# Design review: a nanobody against Oenococcus acylphosphatase

Target, Oenococcus acylphosphatase (possibly one domain of it): MSLSKKIKDLLHNQPPKTENQDDPAAAISGDGLVRFHLLFSGRVQQVGFRYEAQQLAITLKLTGWVKNLFNGQVEMEIQGQPEKIESLINQLSTVGWIRIDRVERQQLPVDRQEKQFIVTG

Starting nanobody: QVQLVESGGGSVQAGGSLRLSCAASGSISDYFRWAWFRQAPGKGREGVAVIFAAGIYADAVKGRFTISQDNAKNTLYLQMNSLKPEDTAMYYCAAKKYGSRGGSRFSPEGYDYWGQGTQVTVSS

Predicted complex (target, then binder):
């Protein structure tokens, strides 16, 4: 069996694994941490978003960073327990002046050295 | 508005596996949370698996079911292994909008959009 056929068989019709480890670099953490890159669209600038995100992150023990983009989006990397990340985004979406219309999400590898959540721009 | 279409249901013997799919007509990024629910005959609709950052599961299916999504295909999945007759139900895909009213993640009131369902039947 040639190497290319073996690779094709591995990629073709492989059932999804029952494990949560489809992307070992991005999905695996021994302490239950996950990290995401997020792009927020909506009424998310000039409405206190970054300040609220930092305060929520402190309370929820999440680490990462948040900044405004020139195109009107807010960019964030956020890391911690999955349920706490969900809680942060849910609570942001209910802050009176903030309107979140869309969040593009990409899982990233965990940064185990990160200790705080900062506003970077 | 998203439209949700489930597929992959069918009949299987106990111990078997099925993979459900939910095709979404819009972008998955437009919605805060996605879930699978099920409804057995004579019972209410109950939450099975929920995904936002990671999968969260009802106790009855932990270790046997896996929720996942493919954002490029706008498709949500439920891999169901070690199926039991108690898993027999109509399975529904559901989505929650950002900023919509609360509701628990395993309660039907927490979701704004629903598919028509796909039947799963597990025989002894």
């Amino acid at each position: 069996m040639s190497l290319s056929k073996k690779i094709k068989d591995l990629l073709h019709n492989q059932p999804p694994k029952t494990e949560n480890q489809d992307d070992p670099a991005a999905a695996i953490s021994g302490d239950g941490l996950v990290r995401f890159h997020l792009l927020f669209s909506g009424r998310v600038q000039q409405v206190g978003f970054r300040y609220e995100a930092q305060q929520l992150a402190i309370t929820l023990k999440l680490t990462g960073w948040v900044k405004n983009l020139f195109n009107g989006q807010v960019e964030m990397e956020i890391q911690g327990q999955p349920e706490k990340i969900e809680s942060l985004i849910n609570q942001l979406s209910t802050v009176g002046w903030i309107r979140i219309d869309r969040v593009e999400r990409q899982q990233l590898p965990v940064d185990r050295q990160e200790k705080q959540f900062i506003v970077t721009g | 508005q998203v439209q949700l279409v489930e597929s992959g249901g069918g009949s299987v013997q106990a111990g078997g596996s099925l993979r459900l799919s939910c095709a979404a007509s819009g972008s998955i990024s437009d919605y805060f949370r996605w879930a699978w629910f099920r409804q057995a005959p004579g019972k209410g609709r109950e939450g099975v698996a929920v995904i936002f950052a990671a999968g969260i599961y009802a106790d009855a299916v932990k270790g046997r079911f896996t929720i996942s999504q493919d954002n490029a295909k706008n498709t949500l999945y439920l891999q169901m292994n070690s199926l039991k007759p108690e898993d027999t139900a109509m399975y529904y895909c559901a989505a929650k909008k950002y900023g919509s009213r609360g509701g628990s993640r395993f309660s039907p009131e927490g979701y704004d959009y629903w598919g028509q369902g796909t039947q799963v039947t597990v025989s002894s």

The site combines a target helix, bearing Pro82, Ile85, Glu86, Ile89 and Asn90, with strand residues Phe36 and Ile100 through Arg105. The binder's CDR1 pairs with target Val103 backbone to backbone, while side chains from all three CDRs rest against the helix. Numbering is sequential along each chain rather than by an antibody scheme, and both chains have an Arg105.

All structures here are computed, and every effect on binding is a prediction rather than a measurement. Each trial is compared with its parent, the best design so far.

## CDR1 and CDR2 along the helix

Trial 1 makes F52K. Binder Phe52 lies against target Ile85, Glu86, Ile89 and Arg105, and its backbone hydrogen-bonds to that arginine. After F52K, the binder is predicted to bind far more loosely. No reliable pose emerges, but lysine plausibly suits neither the two isoleucines nor the arginine's positive charge.

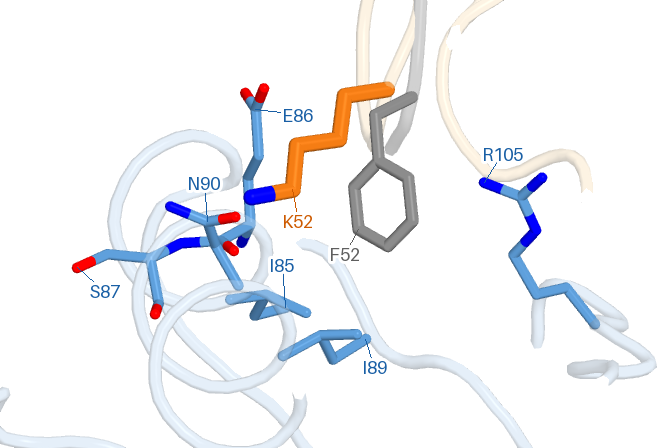
F52K overlaid on the parent's pose, with the old side chain gray, the new one orange, and target residues including Ile85, Glu86, Ile89 and Arg105 blue. These views use one predicted model apiece and draw its polar contacts as dashes; the text counts only contacts that most of the models share.

Trial 2, I28Q/F52K, pairs the same lysine with a substitution at binder Ile28, which only grazes target Arg105. Predicted binding drops steeply, and the binder cannot be placed with confidence. Gln28 does not rescue Lys52, and its own effect is unknown.

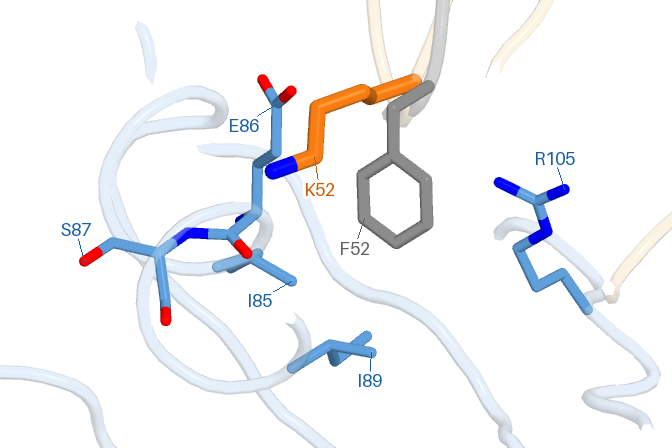
F52K overlaid on the parent's pose near target Ile85, Glu86, Ile89 and Arg105.

Trial 3 is F32Y/A54E. Binder Phe32 covers target Glu86, Ile89 and Asn90, while binder Ala54 touches target Pro82. The pair is computed to be strongly affinity-reducing, with no dependable pose. The added hydroxyl may be hard to bury, or the glutamate may be repelled by the helix's acidic residues.

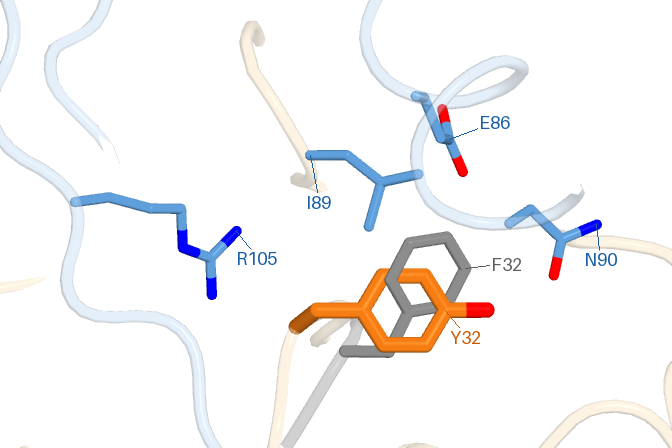
F32Y overlaid on the parent's pose beside target Glu86, Ile89 and Asn90.

## The salt bridges and nearby hydrophobic patches

Trial 4 makes G99E/R105S in CDR3. Binder Gly99 brushes target Ser93, and binder Arg105 forms a salt bridge with target Glu86. After these substitutions, the binder is expected to bind much more weakly, and its placement is uncertain. Removing a positive charge and adding a negative one probably suits this acidic helix poorly.

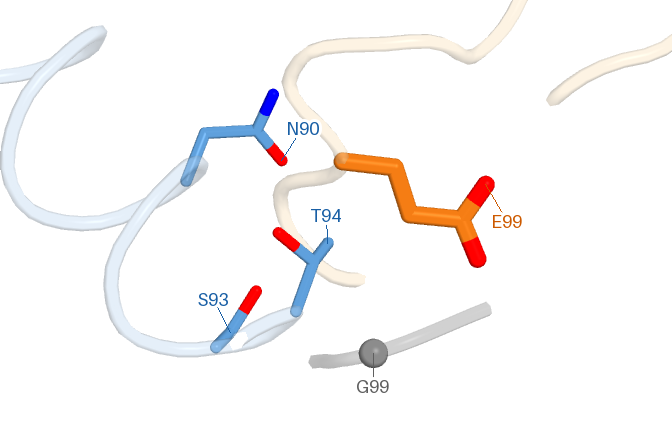
G99E overlaid on the parent's pose near target Asn90, Ser93 and Thr94.

Trial 5 is D30G/A53G. Binder Asp30 forms a salt bridge with target Arg102, and binder Ala53 sits against target Phe36 and Pro82. Modeled binding falls sharply, leaving no trustworthy pose. The glycines remove both side chains and may loosen their loops, but neither can be blamed alone.

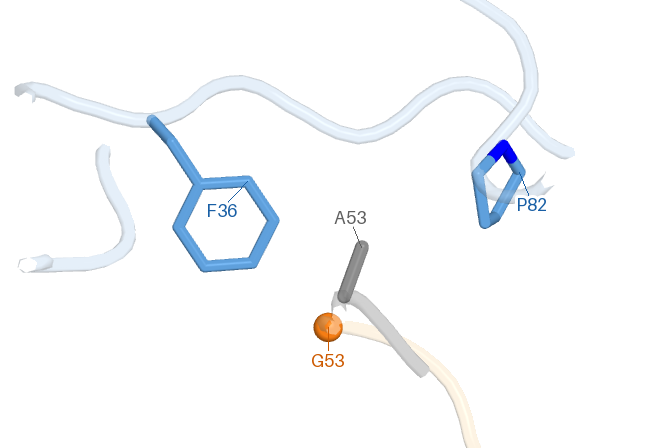
A53G overlaid on the parent's pose beside target Phe36 and Pro82.

Trial 6 makes Y98M. Binder Tyr98 spans helix and strand, touching target Ile89, Ile100, Arg102 and Val103. The prediction classes this substitution as strongly affinity-reducing. The pose is unresolved, but a flexible methionine likely cannot replace the broad ring and its hydroxyl. The starting design is still the parent.

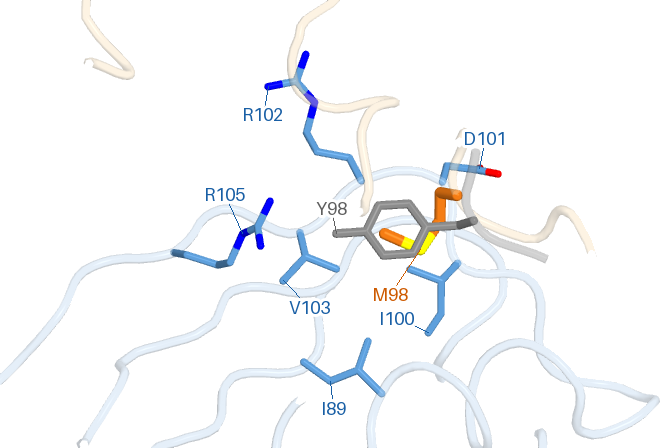
Y98M overlaid on the parent's pose among target Ile89, Ile100, Arg102 and Val103.

Trial 7, D30Q/A53I, revisits the aspartate paired with target Arg102 and the alanine on target Phe36 and Pro82. After these substitutions, the binder is predicted to bind tighter, and it becomes the parent.

Binder Gln30 only skims target Asp101 and Arg102. Binder Ile53 keeps the alanine's contacts, reaches target Ile85, which binder Phe52 gives up, and makes a backbone hydrogen bond with target Ala26. The binder's framework residues Ser68 and Gln69 also engage target Asp22 and Asp23. Fuller hydrophobic packing plausibly outweighs the lost salt bridge, though neither substitution is tested alone.

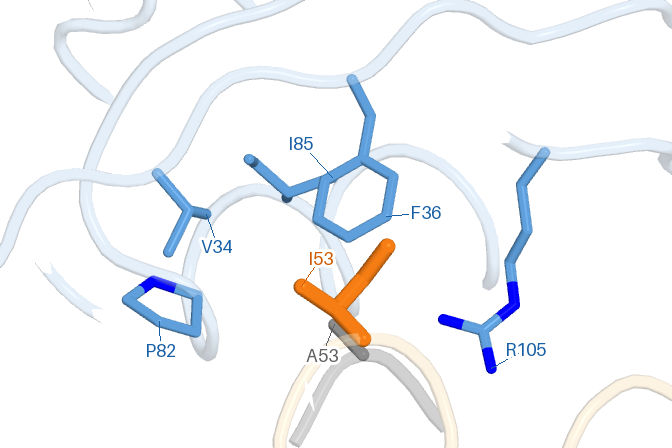
A53I beside target Val34, Phe36, Pro82 and Ile85.

## The helix face around Glu86 and Ile89

Trial 8 is F32L/G99D. Binder Phe32 rests on target Glu86, Ile89 and Asn90, and the backbone of binder Gly99 now hydrogen-bonds to target Ser93. Predicted binding drops markedly, so the parent stays.

The pose shifts, leaving Leu32 in faint contact with target Asn90 and Arg105, and Asp99 with target Ser93. The hydrogen bonds to target Ala26 and Asp22 also disappear. The ring, the glycine's backbone freedom or both may help seat the binder.

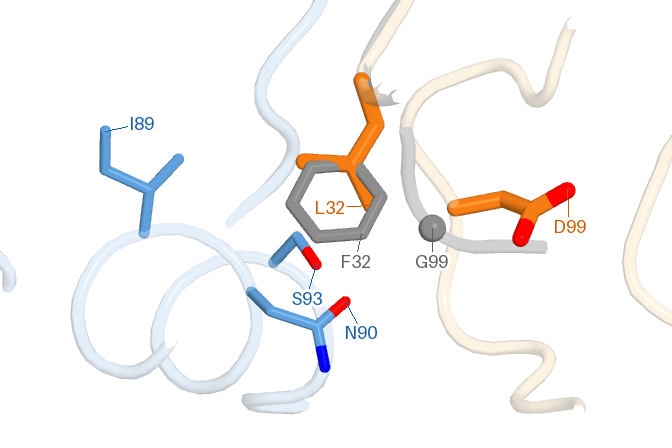
F32L/G99D near target Ile89, Asn90 and Ser93, with the parent overlaid on the new pose.

Trial 9 makes F52V. Binder Phe52 now touches target Glu86 and Ile89, with its backbone bonded to target Arg105. The substitution is computed to be strongly affinity-enhancing and is carried forward.

Val52 gives up target Ile89 but keeps the other two contacts. The backbones of binder Tyr31 and Phe32 gain hydrogen bonds to target Arg105, and binder Ile53 reaches target Glu86. In exchange, binder Arg33 loses its salt bridge with target Glu86, and Ile53 its bond to target Ala26. A compact, nonpolar side chain probably lets CDR1 settle around the target arginine, as a long, charged lysine would not.

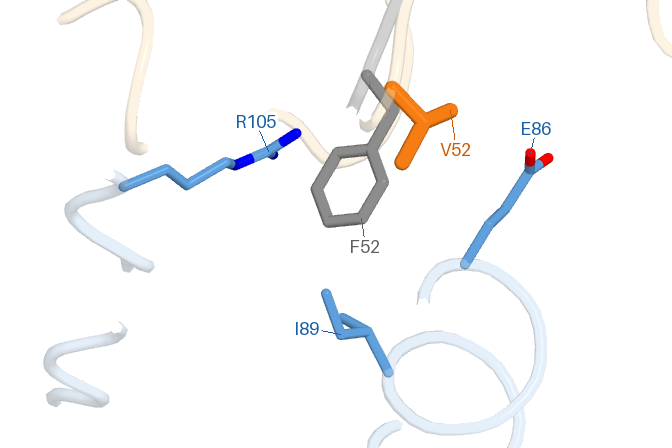
F52V beside target Glu86, Ile89 and Arg105.

Trial 10 is Q30D/I53V. Binder Gln30 now leans on target Arg102, and binder Ile53 on target Phe36, Pro82, Ile85 and Glu86. After this pair, the binder is expected to bind tighter, and both substitutions pass into the parent.

Asp30 restores the salt bridge with target Arg102, while Val53 keeps the three hydrophobic contacts. Binder Arg33 regains target Glu86, binder Ile56 meets target Glu83, and binder Lys73 pairs with target Asp22. Packing of binder Ile51 on target Ala25 and binder Tyr98 on target Ser93 is lost. The added charge pairs may explain the gain, but the credit cannot be divided.

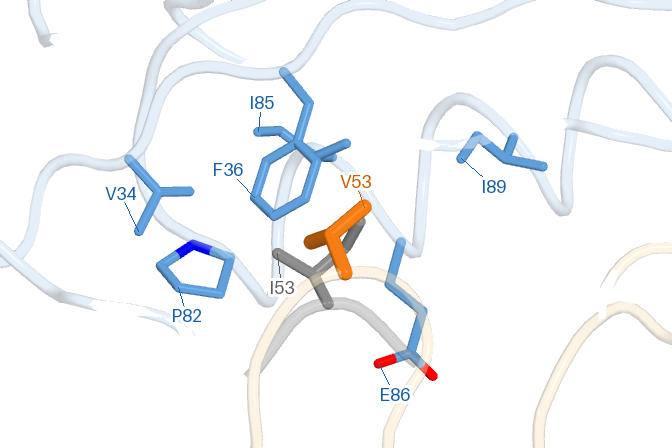
I53V among target Phe36, Pro82, Ile85 and Glu86.

## Across the helix and strand

Trial 11 makes V52N/Y98W. Binder Val52 touches target Glu86 and bonds through its backbone to target Arg105. Binder Tyr98 lies along target Ile100 through Val103, hydrogen-bonding to the Val103 backbone and to target Arg105. Modeled binding falls far below the parent's.

Asn52 keeps the valine's contacts. Trp98 gains target Ile89 and Ser93 but loses Arg102 and both hydrogen bonds, and some contacts with target Pro82, Asp22 and Asp23 go too. The missing hydroxyl is a likely cause, although a polar residue at 52 may contribute.

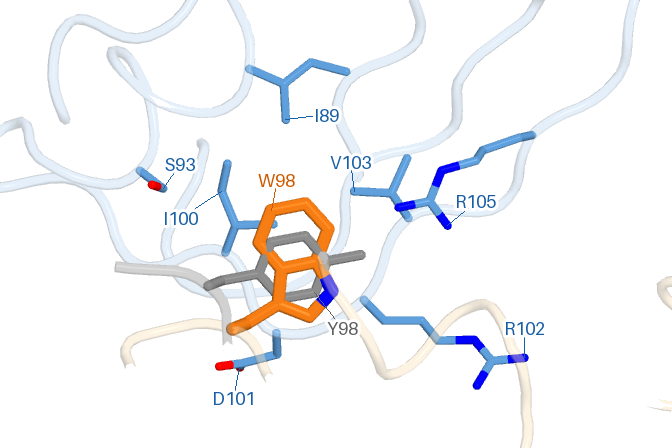
Y98W near target Ile89, Ser93, Ile100, Val103 and Arg105.

Trial 12 is F32Y/A54Y. Binder Phe32 contacts target Glu86, Ile89, Asn90 and, through its backbone, Arg105. Binder Ala54 nestles against target Ile28 and Pro82. The pair is predicted to be strongly affinity-reducing and gives no reliable pose. Both trials containing F32Y fare badly, but both also enlarge Ala54, so crowding at either position is possible.

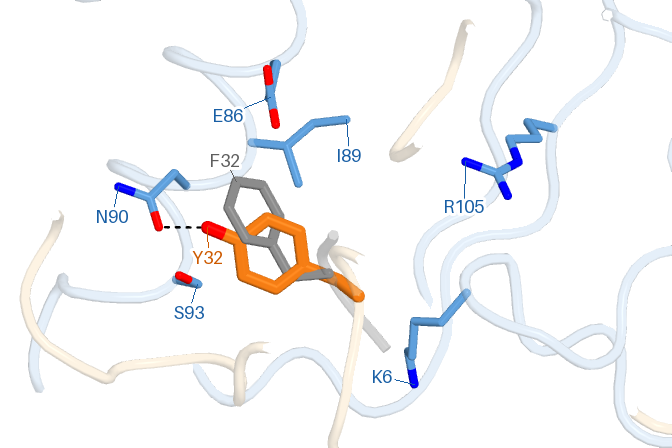
F32Y beside target Glu86, Ile89, Asn90 and Arg105.

Trial 13, V52F/Y98R, replaces the valine on target Glu86 and the tyrosine along the target strand. After these substitutions, the binder is predicted to bind far more loosely, with no convincing placement. Phe52 reverses a favorable substitution, and Arg98 may be repelled by target Arg102 and Arg105.

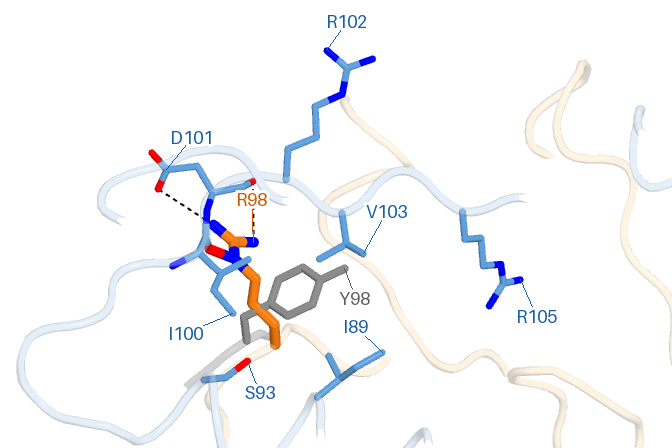
Y98R among target Ile100, Arg102, Val103 and Arg105.

Trial 14 makes V53A/R105Y. Binder Val53 covers target Phe36, Pro82 and Ile85, while binder Arg105 touches target Glu83 and pairs with Glu86. Computed binding drops heavily, and the pose is uncertain. Reduced hydrophobic packing, the loss of a salt bridge or both could be responsible.

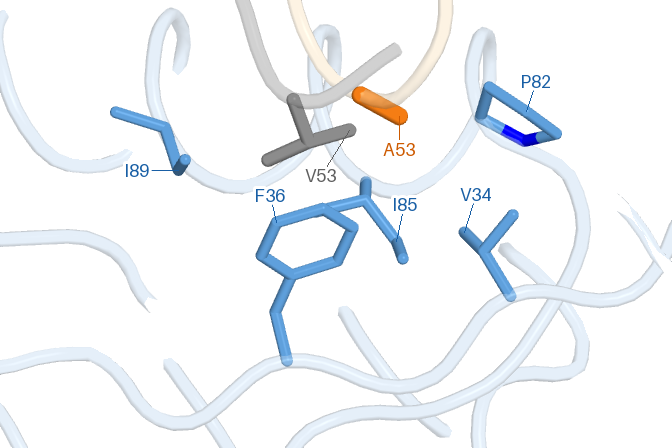
V53A overlaid on the parent's pose near target Phe36, Pro82 and Ile85.

Trial 15 is S29Y/G99Y. Binder Ser29 touches target Arg102 and Glu104 and hydrogen-bonds twice to the target's Val103 backbone. The backbone of binder Gly99 bonds to target Ser93. The pair is modeled as strongly affinity-reducing.

Tyr29 merely rests on target Glu104 and Tyr99 on target Ser93, with all three hydrogen bonds gone. Some contacts with target Ile28, Asp22 and Asp23 are also lost, which suggests that one or both rings hold the chains apart.

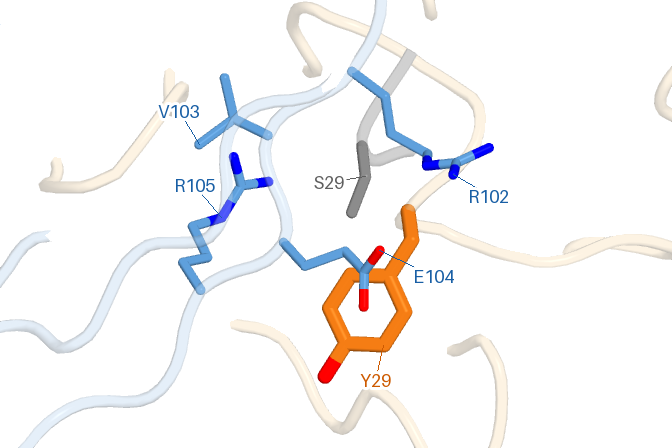
S29Y beside target Arg102, Val103, Glu104 and Arg105.

## The whole interface

The best design, from trial 10: QVQLVESGGGSVQAGGSLRLSCAASGSISDYFRWAWFRQAPGKGREGVAVIVVAGIYADAVKGRFTISQDNAKNTLYLQMNSLKPEDTAMYYCAAKKYGSRGGSRFSPEGYDYWGQGTQVTVSS

Because position 30 returns to aspartate, it differs from the start only by F52V/A53V. It is predicted to bind far better than the start, and its interface is modeled with confidence.

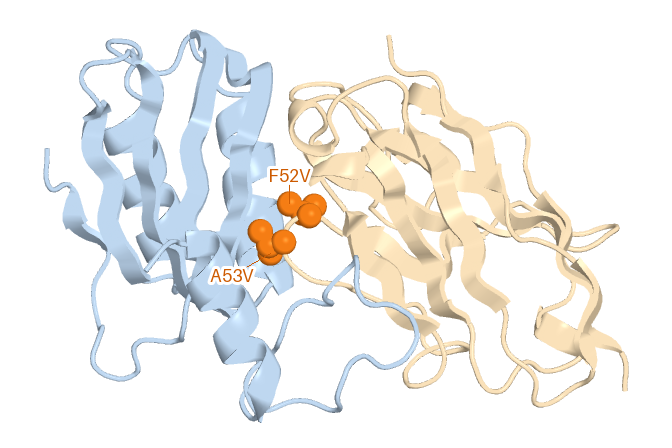
The final complex, with the target pale blue, the binder pale orange and the F52V/A53V side chains as orange spheres.

The predictions favor compact, branched, nonpolar side chains at binder positions 52 and 53. Val52 appears to leave room for backbone hydrogen bonds to target Arg105, and Val53 covers target Phe36, Pro82 and Ile85. Along the strand, they favor a small hydrogen-bonding residue at binder 29 and tyrosine's ring and hydroxyl at 98. On the helix, they favor keeping binder Phe32 and the small Ala54 and Gly99. The preferred charges are complementary, with binder Asp30 facing target Arg102, binder Arg33 and Arg105 facing target Glu86, and framework Arg19 and Lys73 facing target Asp22.

The clearest things to avoid are lysine at binder 52 and methionine at 98, each tested alone. The predictions also disfavor replacing binder Phe32 or Arg105, enlarging 29, 54 or 99, and shrinking 53 below valine, though that evidence comes only from paired substitutions.